# Mutating a minibinder against a DUF3630 family protein

The target, a DUF3630 family protein from Alteromonadales: MQQINKVDLENNNLLLITFKQMWDQDDISDLSELIFSQFDGARIIEAVTGADRQYYRFNYHNEYLILHFESYSNACWLEPEDQQSSEKIADIGRYLQHNII

The starting minibinder, 91 residues long: SFYDDYDEEDNKKMMKLKKDPKMRKILKKLKKKFQKFKKELLKGKDLTDESLKKMVKKVLKENGITDERIIELIQNFFVRLFHLFIRLYFQ

In silico complex, binder last:
């Protein structure tokens, strides 16, 4: 079972997320479920799969946010759609950090 | 920002390549090499687009891929991933 390893908030507009085990593109749906299970109130608007872009665009308390996955570098990050500072991303970061074992 | 380097046509070509089982195995080898490339960059090594392109080309040719258009496509794919990594971790 995969677990969140570390969550880093950069400039109140970028949340960097790492997992304890290496993962592949086929794991992304499970990773997204793990992340979205750590907080309430997210409404997924769009899920897109491509060669180098995998993302979930979602609404959270009237902000549009994007959760990204890139499987070659095992990168996972959350940012606001408009790339501005967001108290909502900071809130999500705290929820994710609170559940790190 | 993240989408500035995105090329929808190249994305479609890469998705088609990933359907080929032989190419998937080669891309898995490239993933392992890219992970090491990333680790070296984090340690402060002076790595460039050309360093990455050389590594990608070497792996592709060692695995029987000699079509220069395919090599360039995959090189550019990994260069975009490299620039993304820099944006995420070296802002």
């Amino acid at each position: 079972m995969q677990q969140i390893n570390k969550v880093d908030l950069e400039n109140n507009n970028l949340l960097l997320i790492t997992f304890k085990q290496m993962w592949d593109q086929d794991d992304i749906s499970d990773l997204s479920e793990l992340i979205f299970s750590q907080f309430d109130g997210a409404r997924i608007i769009e899920a897109v799969t491509g060669a180098d872009r995998q993302y979930y665009r979602f609404n959270y308390h009237n902000e549009y946010l994007i959760l990204h996955f890139e499987s070659y570098s095992n990168a996972c990050w959350l940012e606001p759609e408009d790339q501005q500072s967001s108290e909502k991303i900071a809130d999500i970061g705290r929820y994710l950090q609170h559940n790190i074992i | 920002s993240f989408y500035d380097d995105y090329d929808e046509e190249d994305n479609k070509k890469m998705m088609k390549l990933k359907k080929d089982p032989k190419m998937r195995k080669i891309l898995k080898k490239l993933k392992k090499k890219f992970q090491k490339f990333k680790k070296e960059l984090l340690k402060g090594k002076d790595l460039t687009d050309e360093s990455l392109k050389k590594m990608v080309k070497k792996v592709l040719k060692e695995n029987g891929i000699t079509d220069e258009r395919i090599i360039e496509l995959i090189q550019n794919f990994f260069v975009r991933l490299f620039h993304l990594f820099i944006r995420l971790y070296f802002q």

All structures and binding outcomes described here came from computation, and none was measured.

The site had three main parts. Target L14, L16 and W77 formed a hydrophobic patch on the strands, met by binder F2, L84, L88 and Y89. The target loop containing G50, A51 and D52 lay against the binder's first helix. Another target loop presented Y72, close to the acidic E70, and binder K31, F34, F77, F78 and L81 gathered around its ring. The starting design served as the first running best.

## L81→Y

L81→Y scored far below the starting design. In the binder's fourth helix, leucine had rested against target E70 and Y72. Tyrosine kept both contacts and hydrogen-bonded to target D52, but binder F77 lost touch with target A51 and Y72. The larger ring may have disturbed its neighbors more than a hydrogen bond could repay.

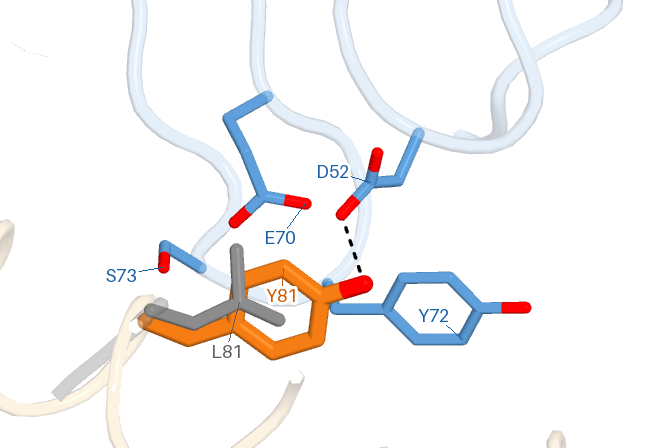
L81→Y beside target D52, E70, Y72 and S73, with the old side chain gray, the new one orange and target residues blue. Each close-up shows one of several predicted models, with close polar atoms joined by dashes; the discussion ignores those that don't recur across predictions.

## K18→F/K38→L/F77→Y/L81→R

K18→F/K38→L/F77→Y/L81→R was predicted to weaken binding. Binder R81 formed salt bridges with target D52 and E70 but left Y72, while binder Y77 bonded to the target A51 backbone. Binder F18 and L38 replaced hydrogen bonds to target Q25 and S73 with nonpolar contacts. Burying arginine may have been costly, though its effect was not isolated.

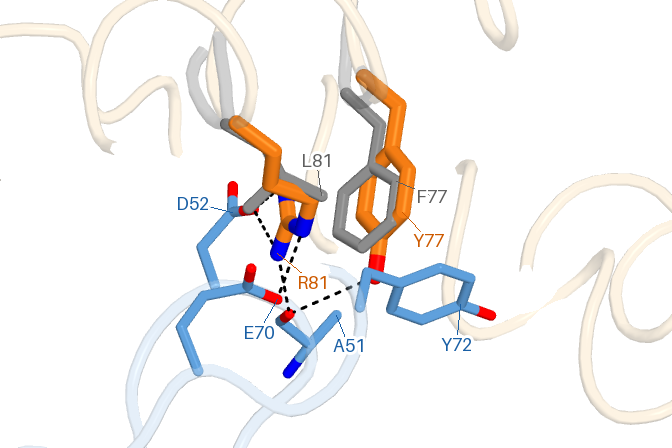
L81→R and F77→Y with target A51, D52, E70 and Y72.

## N11→D

N11→D was predicted to strengthen binding and became the running best. This first-helix position kept its hydrogen bond to the target A51 backbone and added packing against target G50 and A51. Binder L27 also reached target Y72, although a few other contacts lapsed. A closer fit to the loop may have outweighed repulsion from nearby target D52.

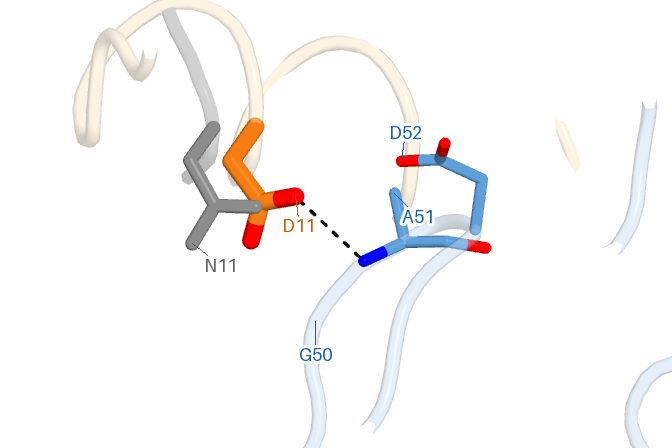
N11→D beside target G50, A51 and D52.

## F2→I/D11→W/Q35→M/R87→K

The calculation strongly disfavored F2→I/D11→W/Q35→M/R87→K. Binder I2 only grazed target W77, where phenylalanine had packed. Binder W11 and M35 gave up hydrogen bonds to the backbones of target A51 and Y72, respectively, and position 87 still had no steady partner. Any of the three weakened attachments could have contributed.

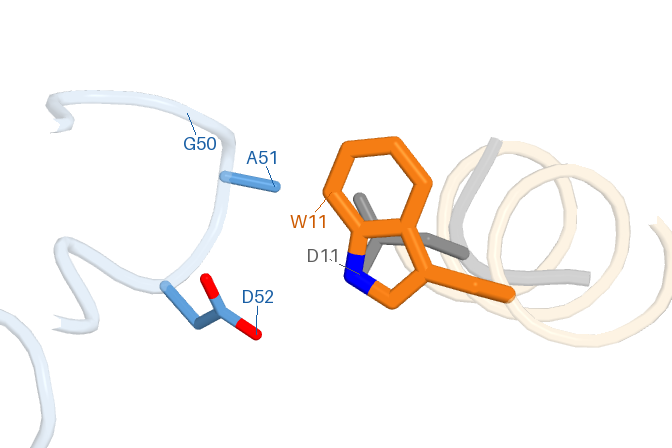
D11→W with target G50, A51 and D52.

## F77→M

F77→M was predicted to be tolerated, leaving the running best unchanged. Methionine lay against target D52 and Y72 just as phenylalanine had. This fourth-helix position apparently did not need an aromatic ring, since a flexible hydrophobic chain could cover the same residues.

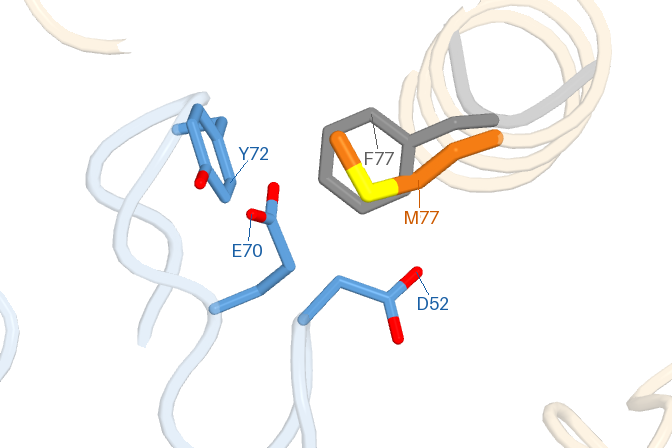
F77→M near target D52, E70 and Y72.

## S1→Q/D11→I/L84→W/L88→V

S1→Q/D11→I/L84→W/L88→V scored far below the running best. The variant could not be placed reliably on the target, so its contacts were unknown. Previously, binder D11 had bonded to the target A51 backbone, and both leucines had touched target W77. Enlarging one leucine while shortening the other may have spoiled that fit.

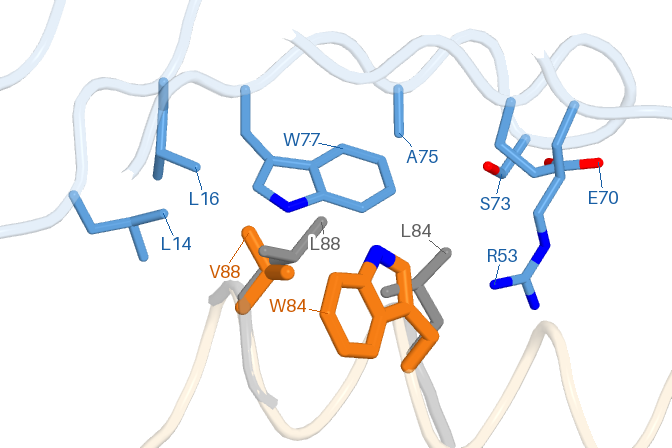
L84→W and L88→V, with the variant laid onto the earlier pose, near target L14, L16, E70 and W77.

## M15→D

With M15→D, the design was predicted to bind much worse. Both side chains touched target A51 from the first helix, so the contacts did not explain the drop. Aspartate is costly to strip of water, and another negative charge near binder D11 and the target's D52 loop may have added repulsion.

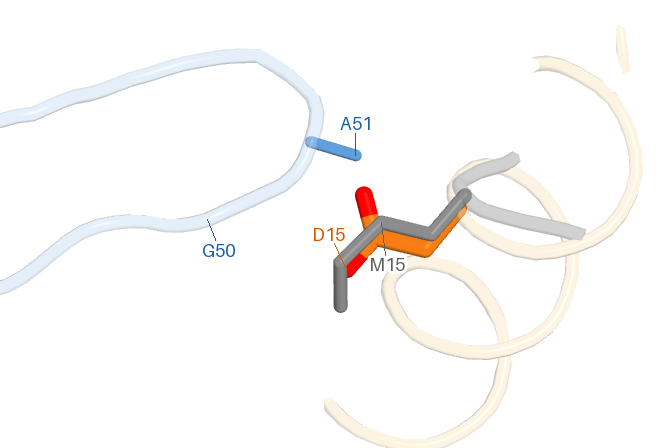
M15→D beside target G50 and A51.

## D7→P

D7→P scored about level with the running best and was not carried forward. Neither residue made lasting contact with the target. Proline restricts the backbone, but this loop just before the binder's first helix seemed able to accommodate it.

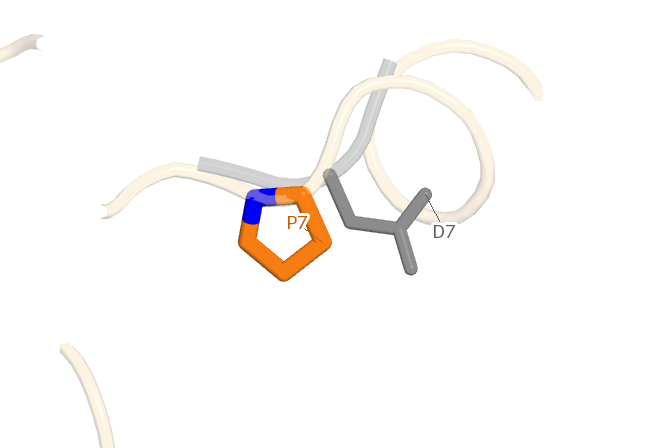
D7→P, with no target residue close enough to be drawn.

## L27→E/K31→R/L84→N/L88→F

L27→E/K31→R/L84→N/L88→F was predicted to be highly damaging. Binder E27 hydrogen-bonded to target Y72, but binder R31 lacked lysine's salt bridge to target D24. Neither binder N84 nor F88 retained packing against target W77. The binder shifted, and its D11 lost hold of target G50 and A51. With every part of the site affected, no single mutation could be blamed.

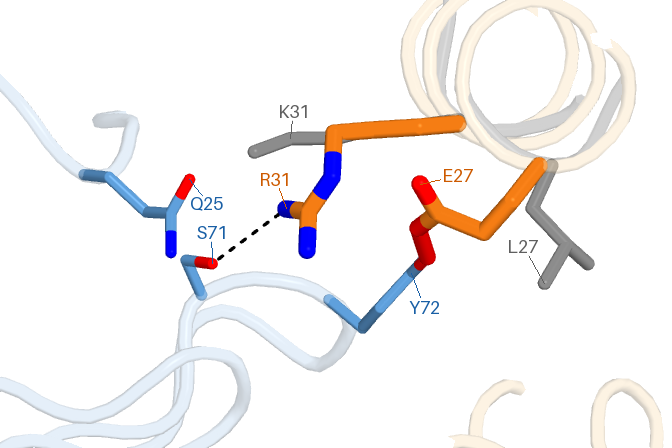
K31→R and L27→E, with the old binder laid onto the new pose, near target Q25, S71 and Y72.

## F2→V/E8→P/K18→Q/L47→G

The calculation neither favored nor disfavored F2→V/E8→P/K18→Q/L47→G, and the running best stayed. Binder V2 packed against target L14 and W77, suggesting that a smaller hydrophobic residue could serve there. Binder Q18 lost lysine's hydrogen bonds to target Q25 and A51 without an evident net cost. Binder positions 8 and 47 had no steady target partners before or after.

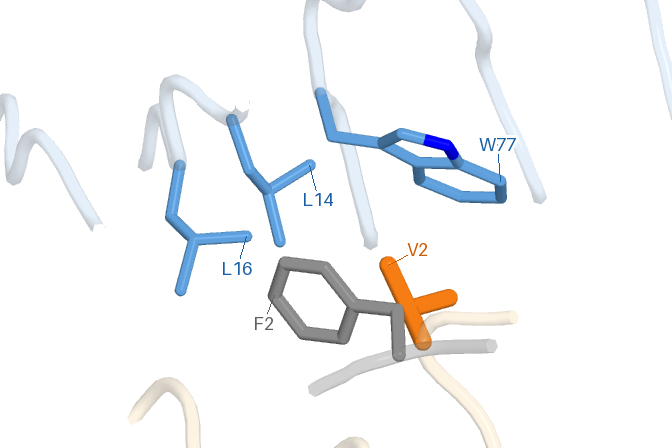
F2→V, with the old binder laid onto the new pose, beside target L14, L16 and W77.

## R87→Y

R87→Y left predicted binding essentially unchanged and was not kept. Arginine had made no stable contact from the fourth helix, whereas tyrosine hydrogen-bonded to target E79. A bond at the edge of an interface competes with water, which may explain why it added so little.

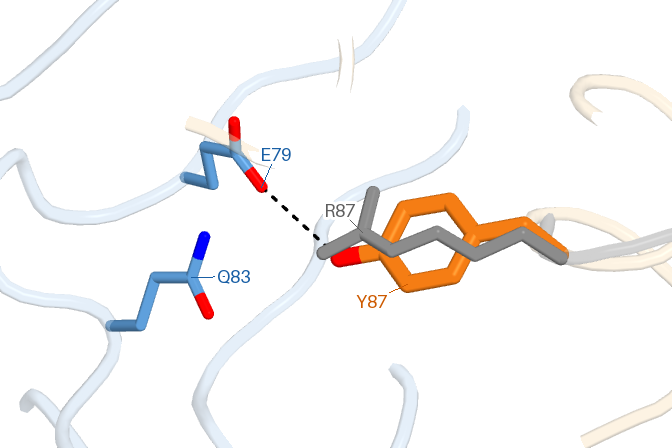
R87→Y with target E79 and Q83.

## L27→Y

L27→Y was predicted to weaken binding greatly. Both residues touched target Y72 from the second helix, and the variant even gained contacts between binder M15 and target G50 and between binder F34 and target Y72. The contacts therefore offered no explanation. Possibly a bulky ring fitted poorly among the side chains already surrounding target Y72.

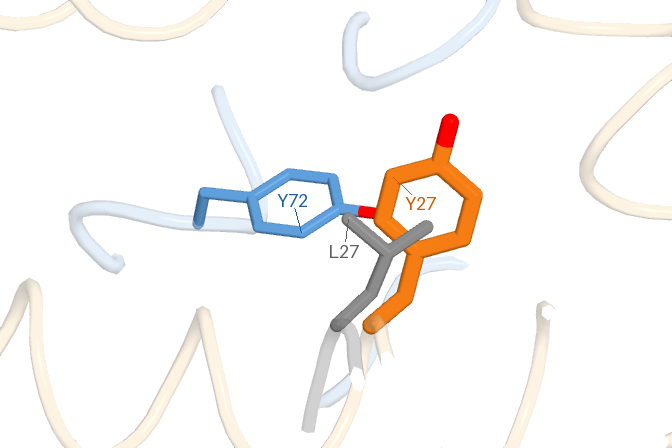
L27→Y beside target Y72.

## M14→L/M15→A/L27→F/Q35→L

M14→L/M15→A/L27→F/Q35→L scored far below the running best. Binder L14 and A15 only brushed target A51, a loss of packing at position 15. Binder L35 touched target M22 and S73 but could not replace glutamine's hydrogen bond to the target Y72 backbone. Binder F27 again put a ring against target Y72, so several causes were plausible.

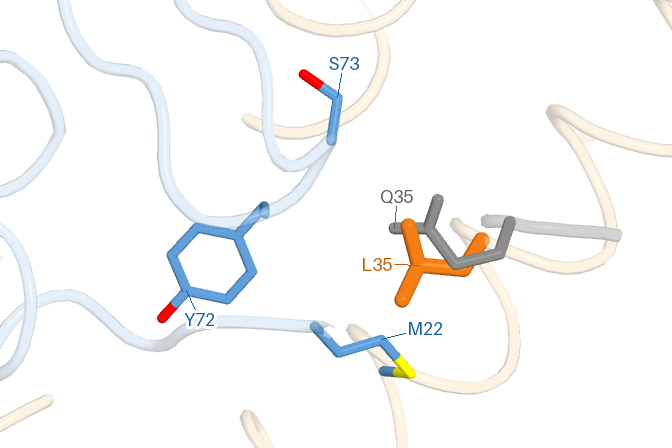
Q35→L with target M22, Y72 and S73.

## L88→H

L88→H was predicted to be severely damaging. Leucine had spanned target L14, L16 and W77 from the fourth helix. Histidine reached only the latter two, and neighboring binder Y89 lost contact with target L16. The polar ring was probably a poor match for this hydrophobic patch.

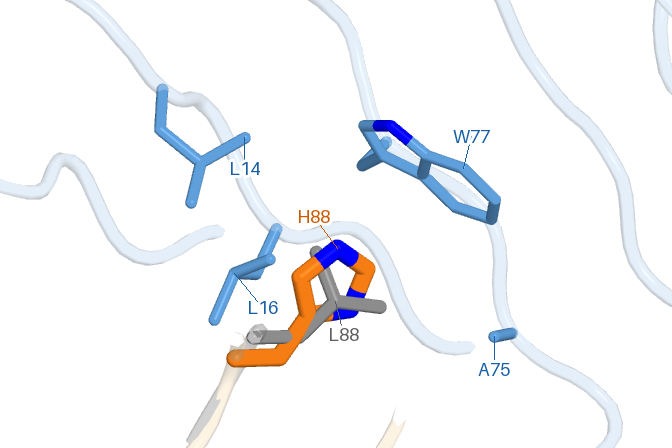
L88→H near target L14, L16, A75 and W77.

## M15→K/K18→Q/K38→L/F77→M

M15→K/K18→Q/K38→L/F77→M was predicted to be advantageous, and all four mutations joined N11→D in the running best. Binder K15 lay along target G50 and A51 and hydrogen-bonded to the target T49 backbone. Binder Q18 kept a bond to the target A51 backbone and exchanged target Q25 for Y72 as its other partner. Binder L38 packed against target S73 instead of bonding to it, while binder M77 preserved the contacts with target D52 and Y72.

Lysine offers both a nonpolar stem and a positive tip, which may have suited this acidic neighborhood. Still, only F77→M had been tried alone, with no clear effect, so the gain belonged to the combination.

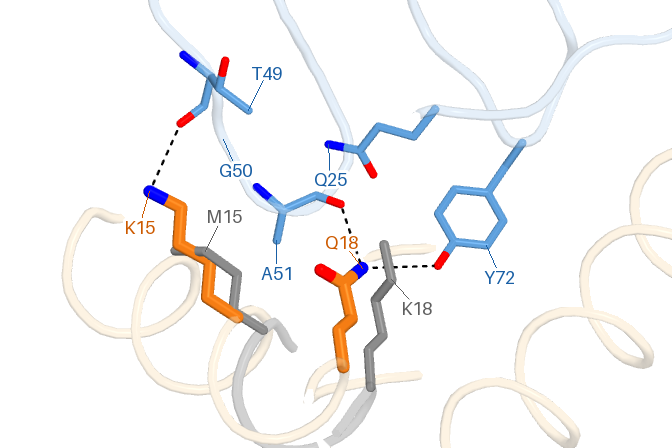
K18→Q and M15→K with target Q25, T49, G50, A51 and Y72.

## F2→R/D11→L/L81→H/L88→S

F2→R/D11→L/L81→H/L88→S was predicted to bind far worse than the new running best. Binder R2 and S88 no longer covered target L14 and W77, and binder L11 lost the hold on target G50 and A51. Binder H81 hydrogen-bonded to target E70. The pose changed and binder Y3 moved onto the hydrophobic patch, apparently without making up for the losses.

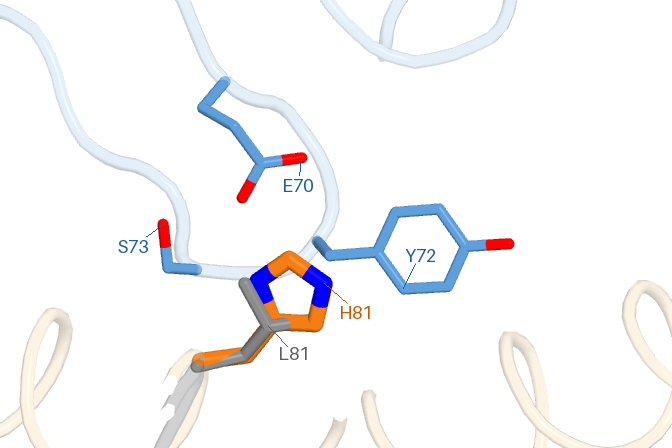
L81→H, with the old binder laid onto the new pose, beside target E70, Y72 and S73.

## D5→E

D5→E was predicted to be tolerated but brought no gain and was not retained. Aspartate in this binder loop had only skimmed target R53, and glutamate made no persistent contact. The same charge on a longer side chain did not produce a salt bridge.

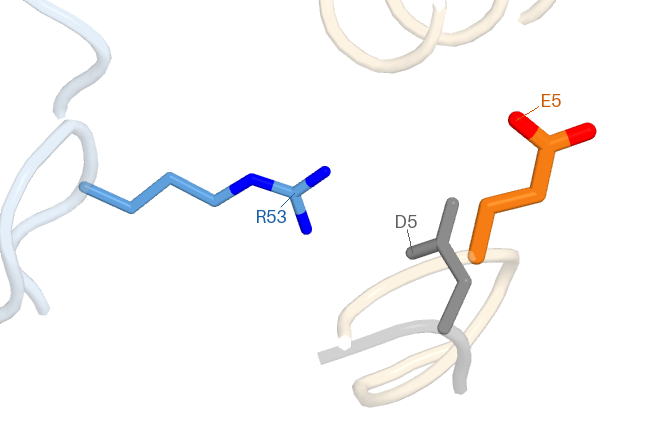
D5→E near target R53.

## Y6→M/L27→R/K31→R/L81→M

The calculation disfavored Y6→M/L27→R/K31→R/L81→M. Both new arginines formed salt bridges with target D24, but the binder shifted, and its positions 31 and 81 no longer packed against target Y72. Binder position 6 moved from target R53 to A51 and D52, while binder F2 lost target L14 and E79. The added charge pairing may not have compensated for the displaced packing.

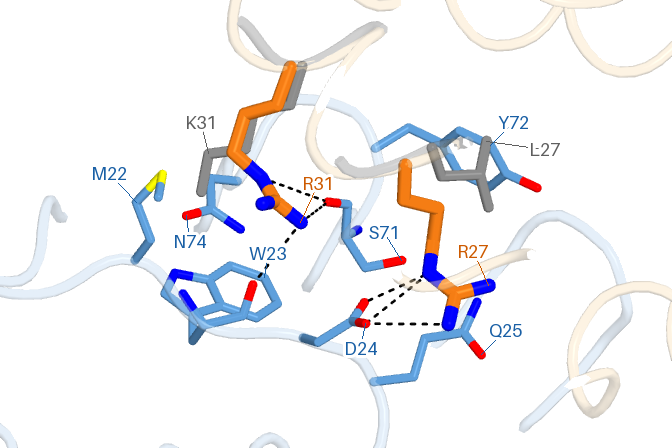
K31→R and L27→R, with the old binder laid onto the new pose, near target M22, W23, D24, Q25 and Y72.

## The overall best design

The best design carried N11→D/M15→K/K18→Q/K38→L/F77→M. It was predicted to bind better than the start, with a confidently modelled interface.

Its sequence: SFYDDYDEEDDKKMKKLQKDPKMRKILKKLKKKFQKFLKELLKGKDLTDESLKKMVKKVLKENGITDERIIELIQNMFVRLFHLFIRLYFQ

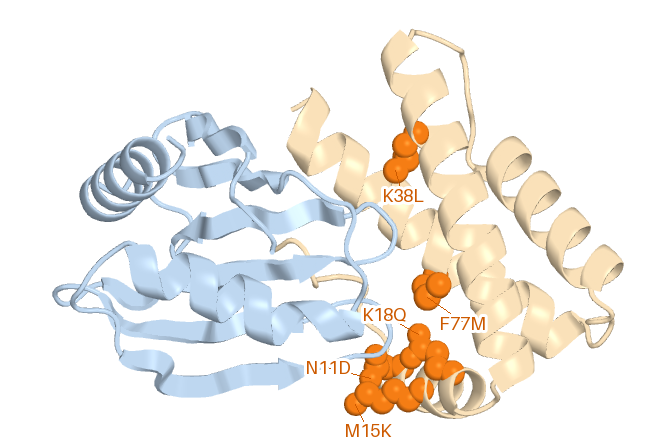
The final complex, with the target pale blue, the binder pale orange and side chains that differ from the start as orange spheres.

## What this target wants from a binder

The predictions favored hydrophobic cover for target L14, L16 and W77. Binder L88 was the clearest case, supported by L84, Y89 and a nonpolar residue at position 2. Around target Y72, they favored leucine over tyrosine at binder positions 27 and 81 and accepted methionine or phenylalanine at 77. Binder F34 and F78 also packed there but were never varied.

Along the target loops, the favored design used polar side chains to reach backbone atoms. Binder D11, K15 and Q18 held the stretch from target T49 to A51. Binder Q35 bonded to target Y72, and binder K31 bonded to target W23 and S71 while pairing with D24. Of these choices, only D11 was tested alone.

The predictions argued against aspartate at binder position 15, histidine at 88 and extra bulk at 27 or 81. Peripheral changes at 5, 7 and 87 made little difference on their own. New hydrogen bonds and salt bridges did not rescue variants that lost central packing, so the calculation favored adding polar contacts while keeping the fit around target Y72 and W77.